# Mutations at the interface between a minibinder and an acyl-CoA thioesterase

The surface covered by the binder, on an acyl-CoA thioesterase from Actinomycetota, consisted of an exposed β-strand, the helix beside it and neighboring loops. It offered backbone groups for strand pairing and a mix of charged, polar and nonpolar side chains.

Target sequence: MTTDRGHVARVPILLRNRDMDTLGHLNQSLYHVFIEEARTAVVLELLGKGVVDYVLARVELDHLEEVRLHDREVAAESWIERVGTKSLSIGSRVVKLDGTVVAQGTTVLVAWDPEARGSRTIGDEERAALLAGLPDAS

Starting 65-residue minibinder: MARKYRARFTGIPSEEIYEFRDQYIRNHPLTEEKLKELARLLEELMREEFPGSDEPVEVTISLLN

Computed backbone of the complex, before any changes:
């Protein structure tokens, strides 16, 4: 349970029949797709640009509850958890309309320099914008 | 699927990797031994997707309460 996560990006997602597996449950691969949308949104909202200068290093996800078509809608939510020297940790969850958390986890991104083909330090302006997303930033 | 679990992957698993995990979980009793077997299988499959890559591949899967 978290009382304040700072800036949270929230992406509502309408569930479709094609999202369900043969047992009527939301395909598990789609949780990662939904979380990617929220992750992209939080970075765009804070930096004013997408995640093109970051590469995914690690994903961790807890699968807590099934989702079915009759749930109608879920929301994917993402927020900044930590800003390191070269890395960015983003927390995420997927929640039903009734508030049930069906998945939650953390994604670690590494700042990337495509010309050098290697990791890079998160620059000062970039860092300040990301840190403004943490609780108590104001 | 009725039981809760945590999965951790390095990098980005393909959709086929997630689908393999989903099918395995549906078709096996979920014990710690089976989840360790699944993690090993997923690591092998992920390495096969990019043969010759130096990138480390690690998968862990565990039961949650």
């Amino acid at each position: 349970m978290t009382t304040d996560r700072g800036h949270v990006a929230r992406v509502p997602i309408l569930l479709r029949n094609r999202d369900m597996d043969t047992l009527g449950h939301l395909n598990q691969s789609l949780y990662h797709v939904f979380i990617e949308e929220a992750r992209t949104a939080v970075v765009l909202e804070l930096l004013g640009k997408g995640v093109v200068d970051y590469v995914l290093a690690r994903v961790e996800l807890d699968h807590l509850e099934e989702v079915r078509l009759h749930d109608r809608e879920v929301a994917a939510e993402s927020w900044i958890e930590r800003v390191g020297t070269k890395s960015l940790s983003i927390g995420s969850r997927v929640v039903k309309l009734d508030g049930t958390v069906v998945a939650q986890g953390t994604t670690v991104l590494v700042a990337w320099d495509p010309e050098a083909r290697g990791s890079r330090t998160i620059g000062d302006e970039e860092r300040a914008a990301l840190l403004a997303g943490l609780p108590d930033a104001s | 699927m009725a039981r809760k679990y945590r999965a951790r992957f390095t990098g980005i698993p393909s959709e086929e990797i997630y689908e393999f995990r989903d099918q395995y979980i549906r078709n096996h009793p979920l014990t710690e031994e089976k989840l360790k077997e699944l993690a090993r299988l997923l690591e092998e499959l992920m390495r096969e997707e990019f043969p010759g890559s130096d990138e480390p591949v690690e998968v862990t899967i565990s039961l949650l309460n």

All structures and binding outcomes here came from computation, and none was measured.

In the starting model, binder residues Tyr5, Ala7, Phe9 and Gly11 formed backbone hydrogen bonds with target His63, Leu61, Val59 and Ala57, respectively, in an antiparallel pairing. The binder's first helix lay against target Gln28, Ser29 and His32. Each step applied script-chosen binder mutations to the baseline, the best design so far, and mutations were carried forward only where stated.

## The paired strand and its flanking loops

Step 1 combined Ala7Arg and Arg8Met. Ala7 had paired with target Leu61, while Arg8 had formed a salt bridge with target Glu60 close to the like-charged Arg58. The variant came out far behind in the prediction and could not be placed reliably on the target. Arginine may have been too bulky for position 7, although the two mutations were not separated.

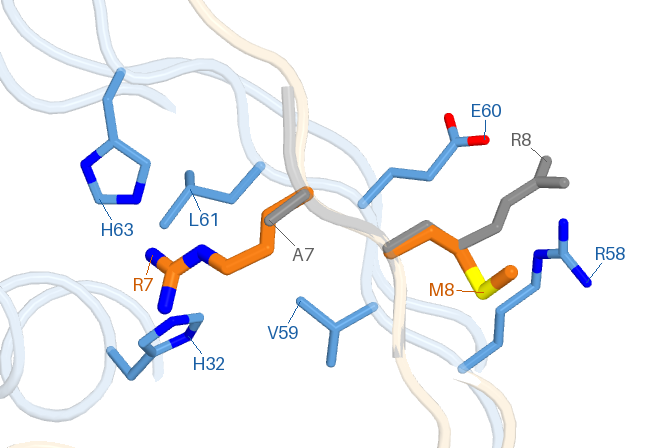
Ala7Arg and Arg8Met, with old side chains in gray, new ones in orange and target residues, including Arg58, Glu60 and Leu61, in blue. Dashes in these pictures mark polar contacts in a single prediction; some don't hold up in repeat predictions, and the text doesn't count them.

Step 2 introduced Lys4Phe and Glu15Thr. Lys4 had rested against target Leu64, and Glu15 had only grazed target Ser29. The pair was predicted to weaken binding greatly. No dependable complex emerged, and the modest original contacts did not explain why.

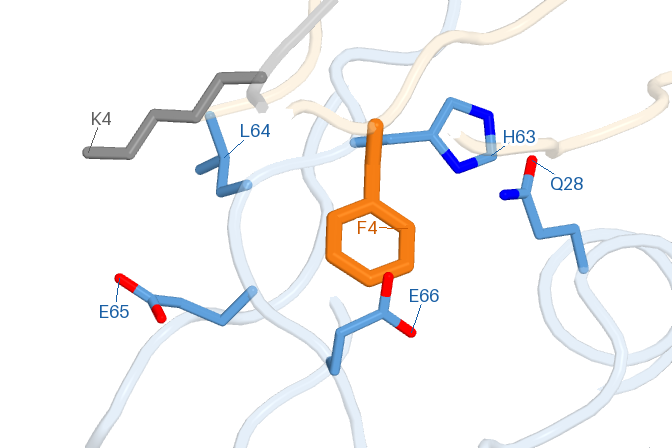
Lys4Phe near target His63, Leu64 and Glu66, with the variant laid onto the baseline pose.

In step 3, Tyr5Met replaced a ring that had contacted target Gln28 and His63 and hydrogen-bonded to Gln28, while Arg8Lys altered the partner of target Glu60. The predicted effect was strongly negative, leaving the binding mode uncertain. Because lysine preserved the charge, loss of the tyrosine seemed the likelier cause.

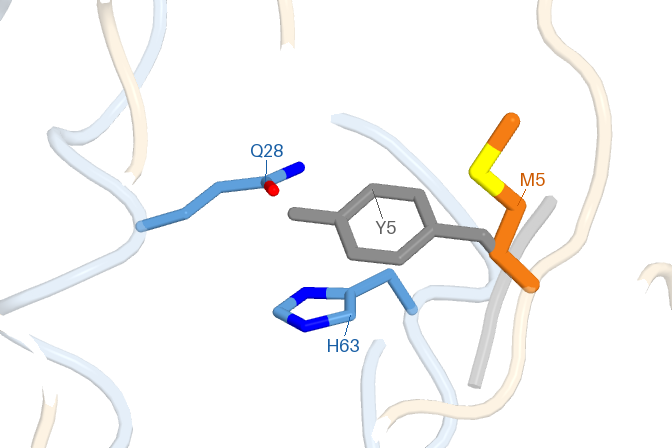
Tyr5Met beside target Gln28 and His63.

Step 4 made Ala7Ser, opposite target Leu61, and Arg21Met, at a helix position that had brushed target Gln28, His32 and His63. This variant was a better predicted binder and became the baseline. Ser7 kept the backbone bond, Met21 touched the target only lightly, and binder Asp22 gained a hydrogen bond to target Ser29. A small hydroxyl may have suited the nearby target histidines, or removing arginine may have let the helix settle.

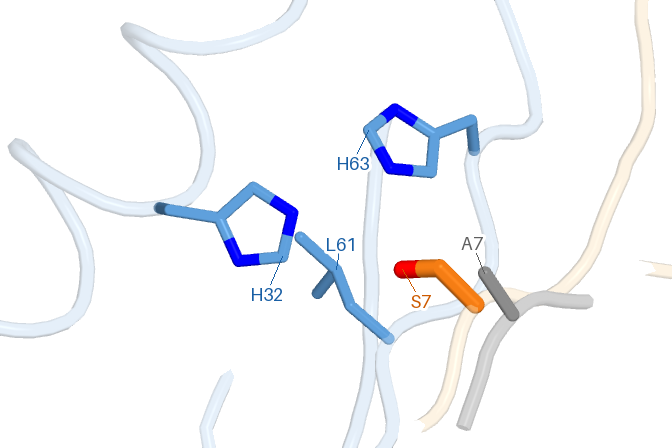
Ala7Ser among target His32, Leu61 and His63.

Step 5 brought three loop mutations, Ala2Phe, Ile12Glu and Glu55Arg. Of the old residues, only Ile12 had made a steady contact, with target Leu56. The set was expected to enhance affinity and was retained. Phe2 lay along target His63, Leu64, Glu65 and Glu66; Glu12 still touched Leu56 but approached the like charge of target Glu36; Arg55 made no lasting contact. The new aromatic packing plausibly outweighed the loss of salt bridges from binder Arg3 and Arg8.

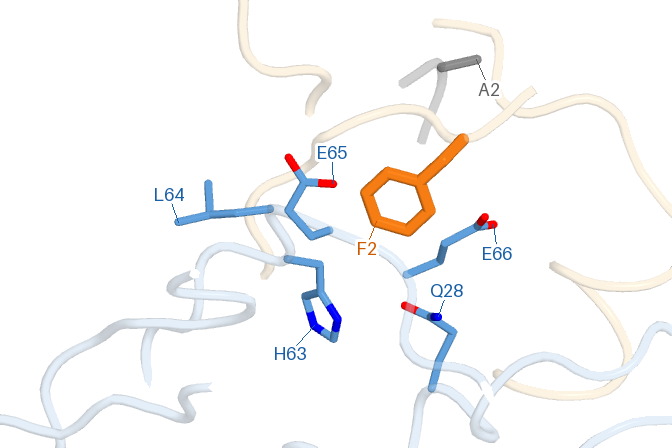
Ala2Phe alongside target His63, Leu64, Glu65 and Glu66.

Step 6 paired Arg8Trp with Leu64Met. Arg8 had lain against target Glu60, and the binder's own Leu64 against target Asp62. The result was a far poorer predicted binder with no well-defined placement. Tryptophan may have fitted badly between target Arg58 and Glu60, but the methionine could also have contributed.

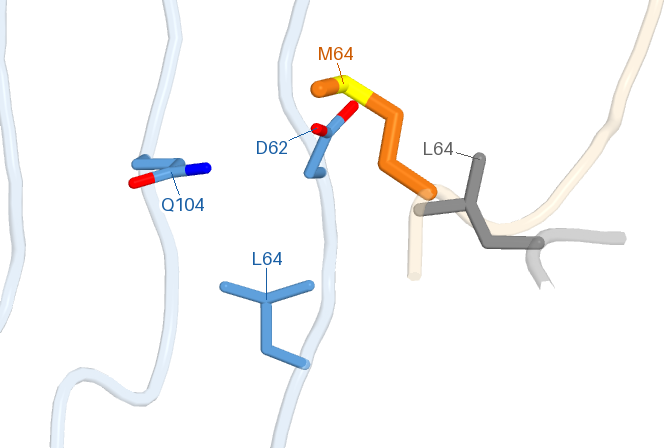
Binder Leu64Met near target Asp62, Leu64 and Gln104, superimposed on the baseline pose.

## Around target Gln28 and the charged face of the strand

Step 7 comprised Lys4Leu, Tyr5Ser and Ile25Met. On the target, Lys4 had touched Leu64, Tyr5 both Gln28 and His63, and Ile25 Gln28. Together they were expected to reduce affinity sharply. Leu4 and Met25 kept their partners, whereas Ser5 retained only the backbone bond to His63, which pointed to the missing tyrosine side chain as the main cost.

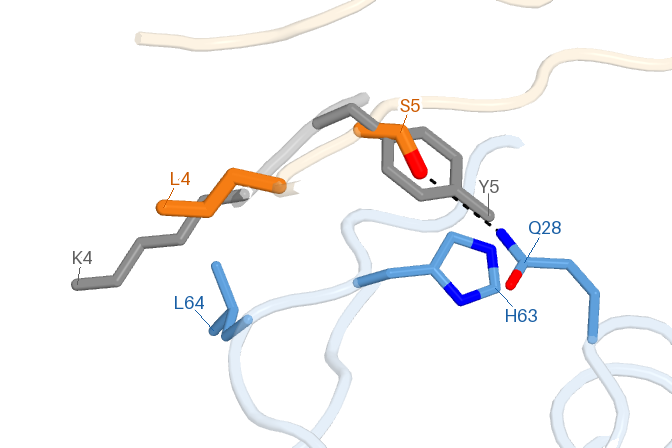
Tyr5Ser and Lys4Leu with target Gln28, His63 and Leu64.

Step 8 shortened two helix residues through Ile25Val and Arg26Ala, which had contacted target Gln28 and Asp21, respectively. Predicted binding was essentially unchanged, and the baseline stood. Val25 still reached Gln28, Ala26 only skimmed the target loop, and binder Arg8 regained its salt bridge to target Glu60. The long side chain at position 26 appeared dispensable.

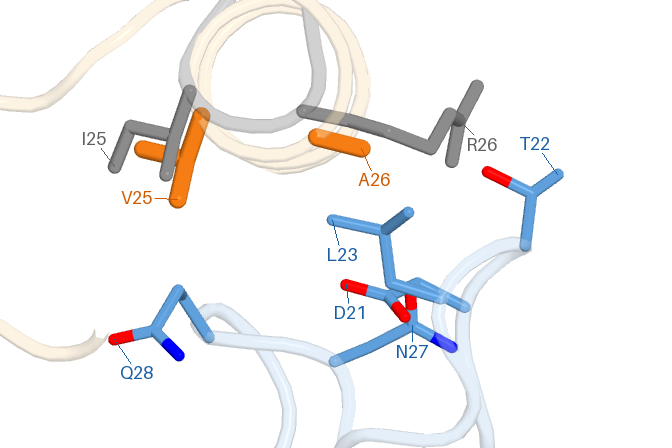
Arg26Ala and Ile25Val near target Asp21, Thr22, Leu23 and Gln28.

In step 9, Arg6Ala and Arg8Gln removed two positive charges. Both arginines had touched target Glu60, and Arg6 had formed a salt bridge with target Asp62. The prediction put this variant far behind. Ala6 merely touched Asp62, while Gln8 stayed against Glu60 and hydrogen-bonded to target Arg58. That bond apparently could not replace the attraction to the two acidic residues.

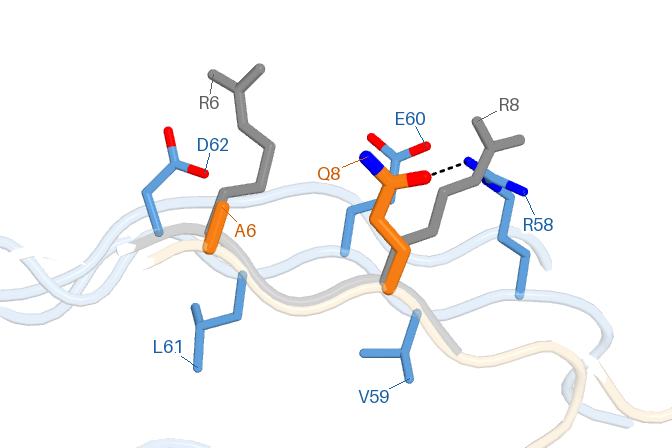
Arg8Gln and Arg6Ala opposite target Arg58, Glu60 and Asp62.

Step 10 introduced Tyr5His, Phe9Met and Glu12Asp. Tyr5 had hydrogen-bonded to target Gln28 and His63, Phe9 had lain against target His32 and Val59, and Glu12 against target Leu56. Binding was predicted to weaken greatly, and no reliable arrangement was found. Histidine may have lacked tyrosine's reach, though the other mutations obscured its role.

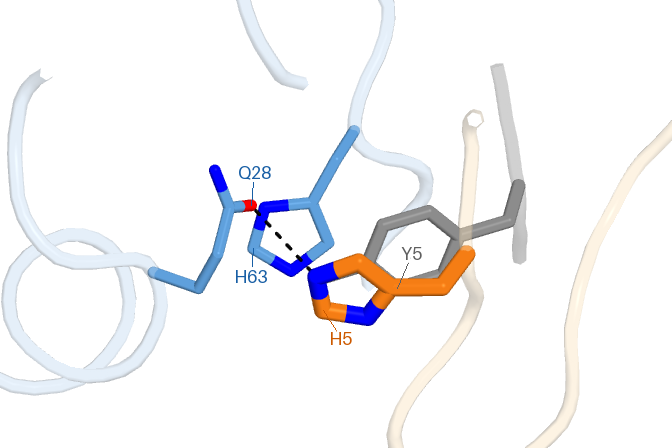
Tyr5His next to target Gln28 and His63.

Step 11 joined Tyr5Ala to Arg6Ile, replacing the ring at target Gln28 and His63 and the salt-bridge partner of target Asp62. The predicted effect was large and negative. The binder had no clear position, probably because two adjacent sets of side-chain interactions were removed at once.

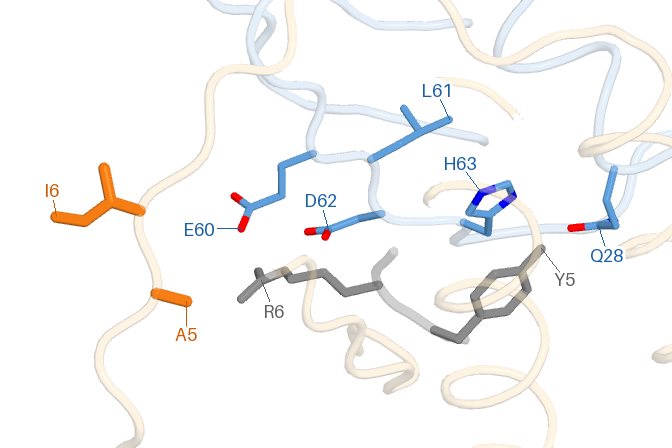
Tyr5Ala and Arg6Ile laid onto the baseline pose, near target Gln28, Glu60, Asp62 and His63.

Step 12 made Arg8Phe and Phe9Leu. Arg8 had sat by target Arg58 and Glu60, and Phe9 against target His32 and Val59. The variant came out about level in the prediction and was not adopted. Phe8 contacted Arg58 and Glu60, Leu9 kept Val59 but not His32, and binder Arg6 gained a salt bridge to Glu60. Neither original side chain seemed essential, although opposing effects could have cancelled.

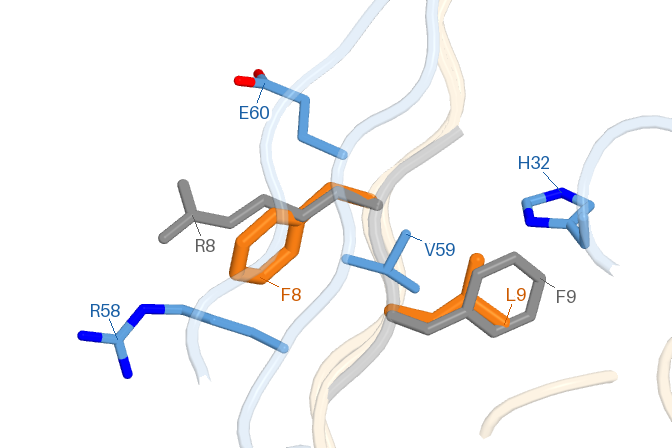
Phe9Leu and Arg8Phe with target His32, Arg58, Val59 and Glu60.

Step 13 combined Tyr5Ser, at the contact with target Gln28 and His63, and Gly11Asp, at the backbone bond to target Ala57. A steep reduction in affinity was expected, and the model gave no trustworthy complex. This matched the earlier tyrosine replacements, though aspartate might also have strained a loop suited to glycine.

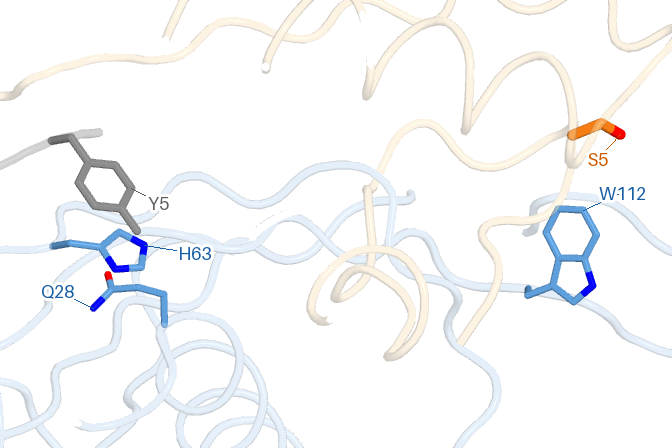
Tyr5Ser with target Gln28, His63 and Trp112, overlaid on the baseline pose.

## The ends of the strand and the target histidines

Step 14 introduced Lys4Pro, where lysine had touched target Leu64, and Pro51Ala, at a loop position without steady target contact. The pair was predicted to strengthen binding and was carried forward. Pro4 still touched Leu64 and Ala51 gained no partner, so contacts did not explain the gain. Proline may have stiffened the entry to the binder strand.

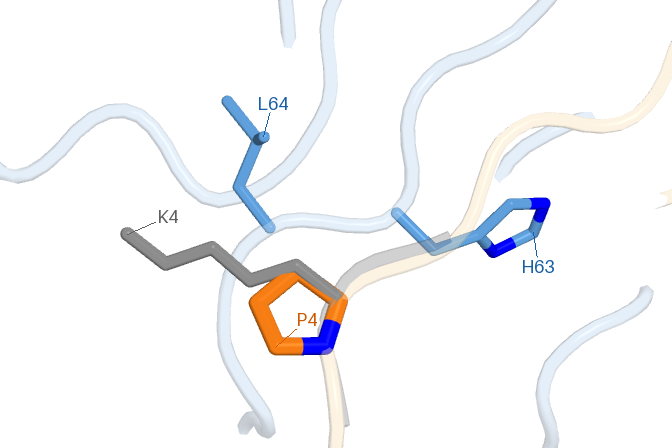
Lys4Pro beside target His63 and Leu64.

In step 15, Phe2Arg replaced the ring lying along target His63 to Glu66, and Glu16Leu changed a helix residue with no stable target partner. The variant was a poorer predicted binder. Arg2 reached target Gln28 and formed a salt bridge with Glu66, but gave up His63, Leu64 and Glu65. Broad packing was seemingly worth more here than an ion pair.

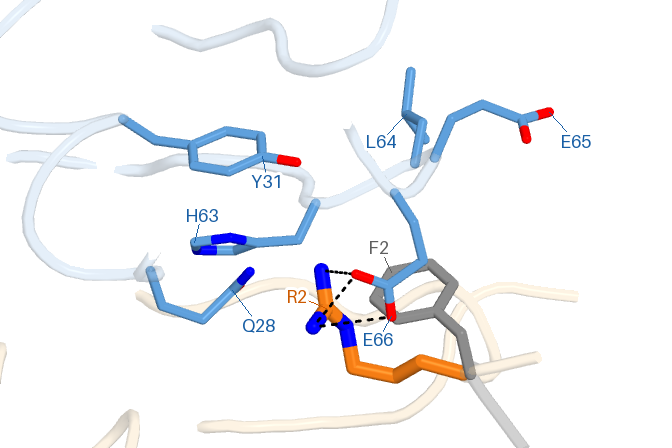
Phe2Arg near target Gln28, His63, Leu64, Glu65 and Glu66.

Step 16 made Thr10Val and Ile61Phe. Thr10 had only brushed target Ala57 and Arg58, and Ile61, in the binder's second strand, had made no steady target contact. The variant came out ahead in the prediction and became the baseline. Neither new residue added contacts, but binder Ser7 gained a hydrogen bond to target His32, while binder Tyr18 and Met21 reached target Val33 and Gln28, respectively. The benefit was probably indirect, through valine's preference for strands or repacking within the binder.

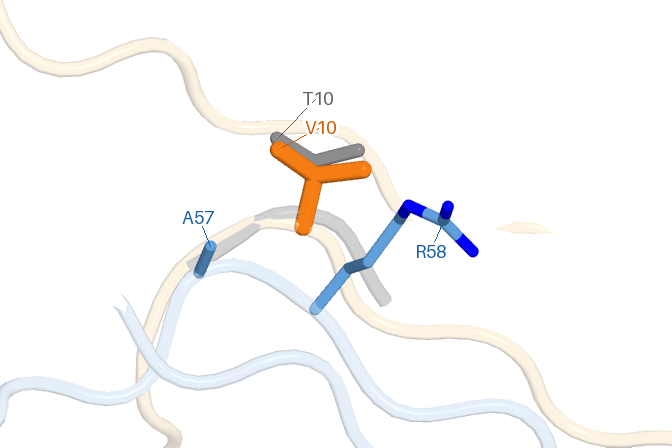
Thr10Val beside target Ala57 and Arg58.

Step 17 introduced Phe2Pro and Ser7Pro. Phe2 had covered target His63 to Glu66, and Ser7 had hydrogen-bonded to target His32 and His63. The predicted effect was strongly negative. Pro2 only grazed Glu66, although binder Met1 moved onto that loop. Pro7 touched His63 and kept a backbone bond to target Leu61, but lost both histidine hydrogen bonds. Those losses, with proline's lack of a backbone NH, likely loosened the interface.

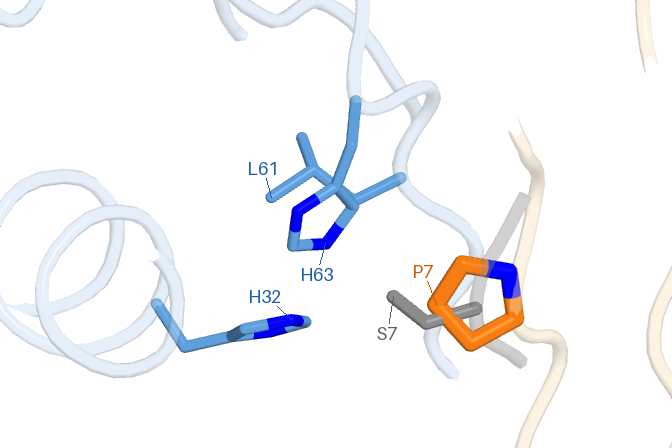
Ser7Pro among target His32, Leu61 and His63.

Step 18 combined Tyr5Leu, Arg6Leu and Arg8Ala. The tyrosine had engaged target Gln28 and His63, both arginines target Glu60, and Arg6 also target Asp62. This was a much poorer predicted binder whose placement was unresolved. The aliphatic replacements presumably failed to supply the hydrogen bonds and charge suited to this polar surface.

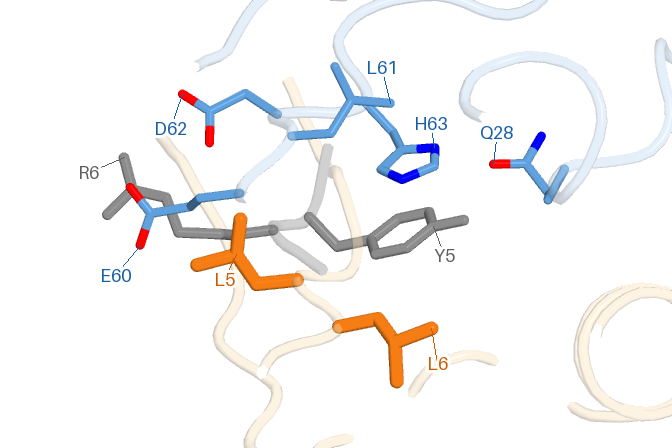
Tyr5Leu and Arg6Leu superimposed on the baseline pose, with target Gln28, Glu60, Asp62 and His63.

Step 19 comprised Phe2Thr, Gly11Leu and Met21Ser. On the target, Phe2 had covered His63 to Glu66, Gly11 had paired with Ala57, and Met21 had contacted Gln28 and Ser29. The set was expected to reduce affinity greatly. The binder shifted: Thr2 scarcely reached Glu66 and Ser21 lost steady contact, although Leu11 kept the backbone bond. Reduced packing at two sites was a plausible cause, but no mutation was isolated.

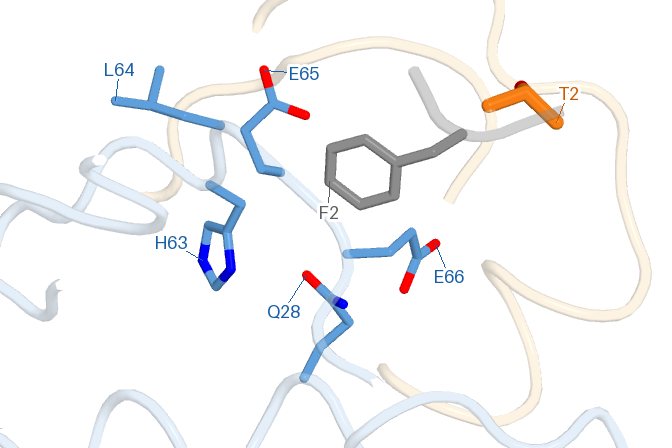
Phe2Thr near target His63, Leu64, Glu65 and Glu66.

## The interface as a whole

The best design was that of step 16, a far better predicted binder than the start, with a confidently modelled interface. It carried Ala2Phe, Lys4Pro, Ala7Ser, Thr10Val, Ile12Glu, Arg21Met, Pro51Ala, Glu55Arg and Ile61Phe.

Final sequence: MFRPYRSRFVGEPSEEIYEFMDQYIRNHPLTEEKLKELARLLEELMREEFAGSDRPVEVTFSLLN

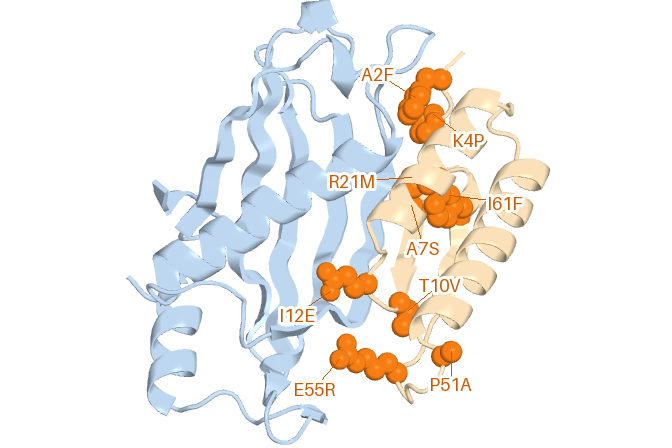
The final complex, with the target in pale blue, the binder in pale orange and side chains that differ from the start as orange spheres.

The predictions favored a binder strand paired with target Ala57 to His63 through positions 5, 7, 9 and 11. Because mutations always came in groups, individual side-chain preferences remained inferences. The clearest were tyrosine at position 5 for target Gln28 and His63, an aromatic ring at 2 for target His63 to Glu66, a positive charge at 6 for target Asp62, and a small residue such as serine at 7 for the target histidines. Binder Tyr18, Met21, Asp22 and Ile25 added packing and hydrogen bonds along the target helix, while proline at 4 and valine at 10 accompanied predicted gains.

Binder positions 8 and 9 accepted phenylalanine and leucine together, and positions 25 and 26 accepted shorter side chains. The predictions disfavored designs that replaced Tyr5, gave up the ring at position 2, removed the charge at 6, put arginine or proline at 7, or exchanged Gly11 for a larger residue.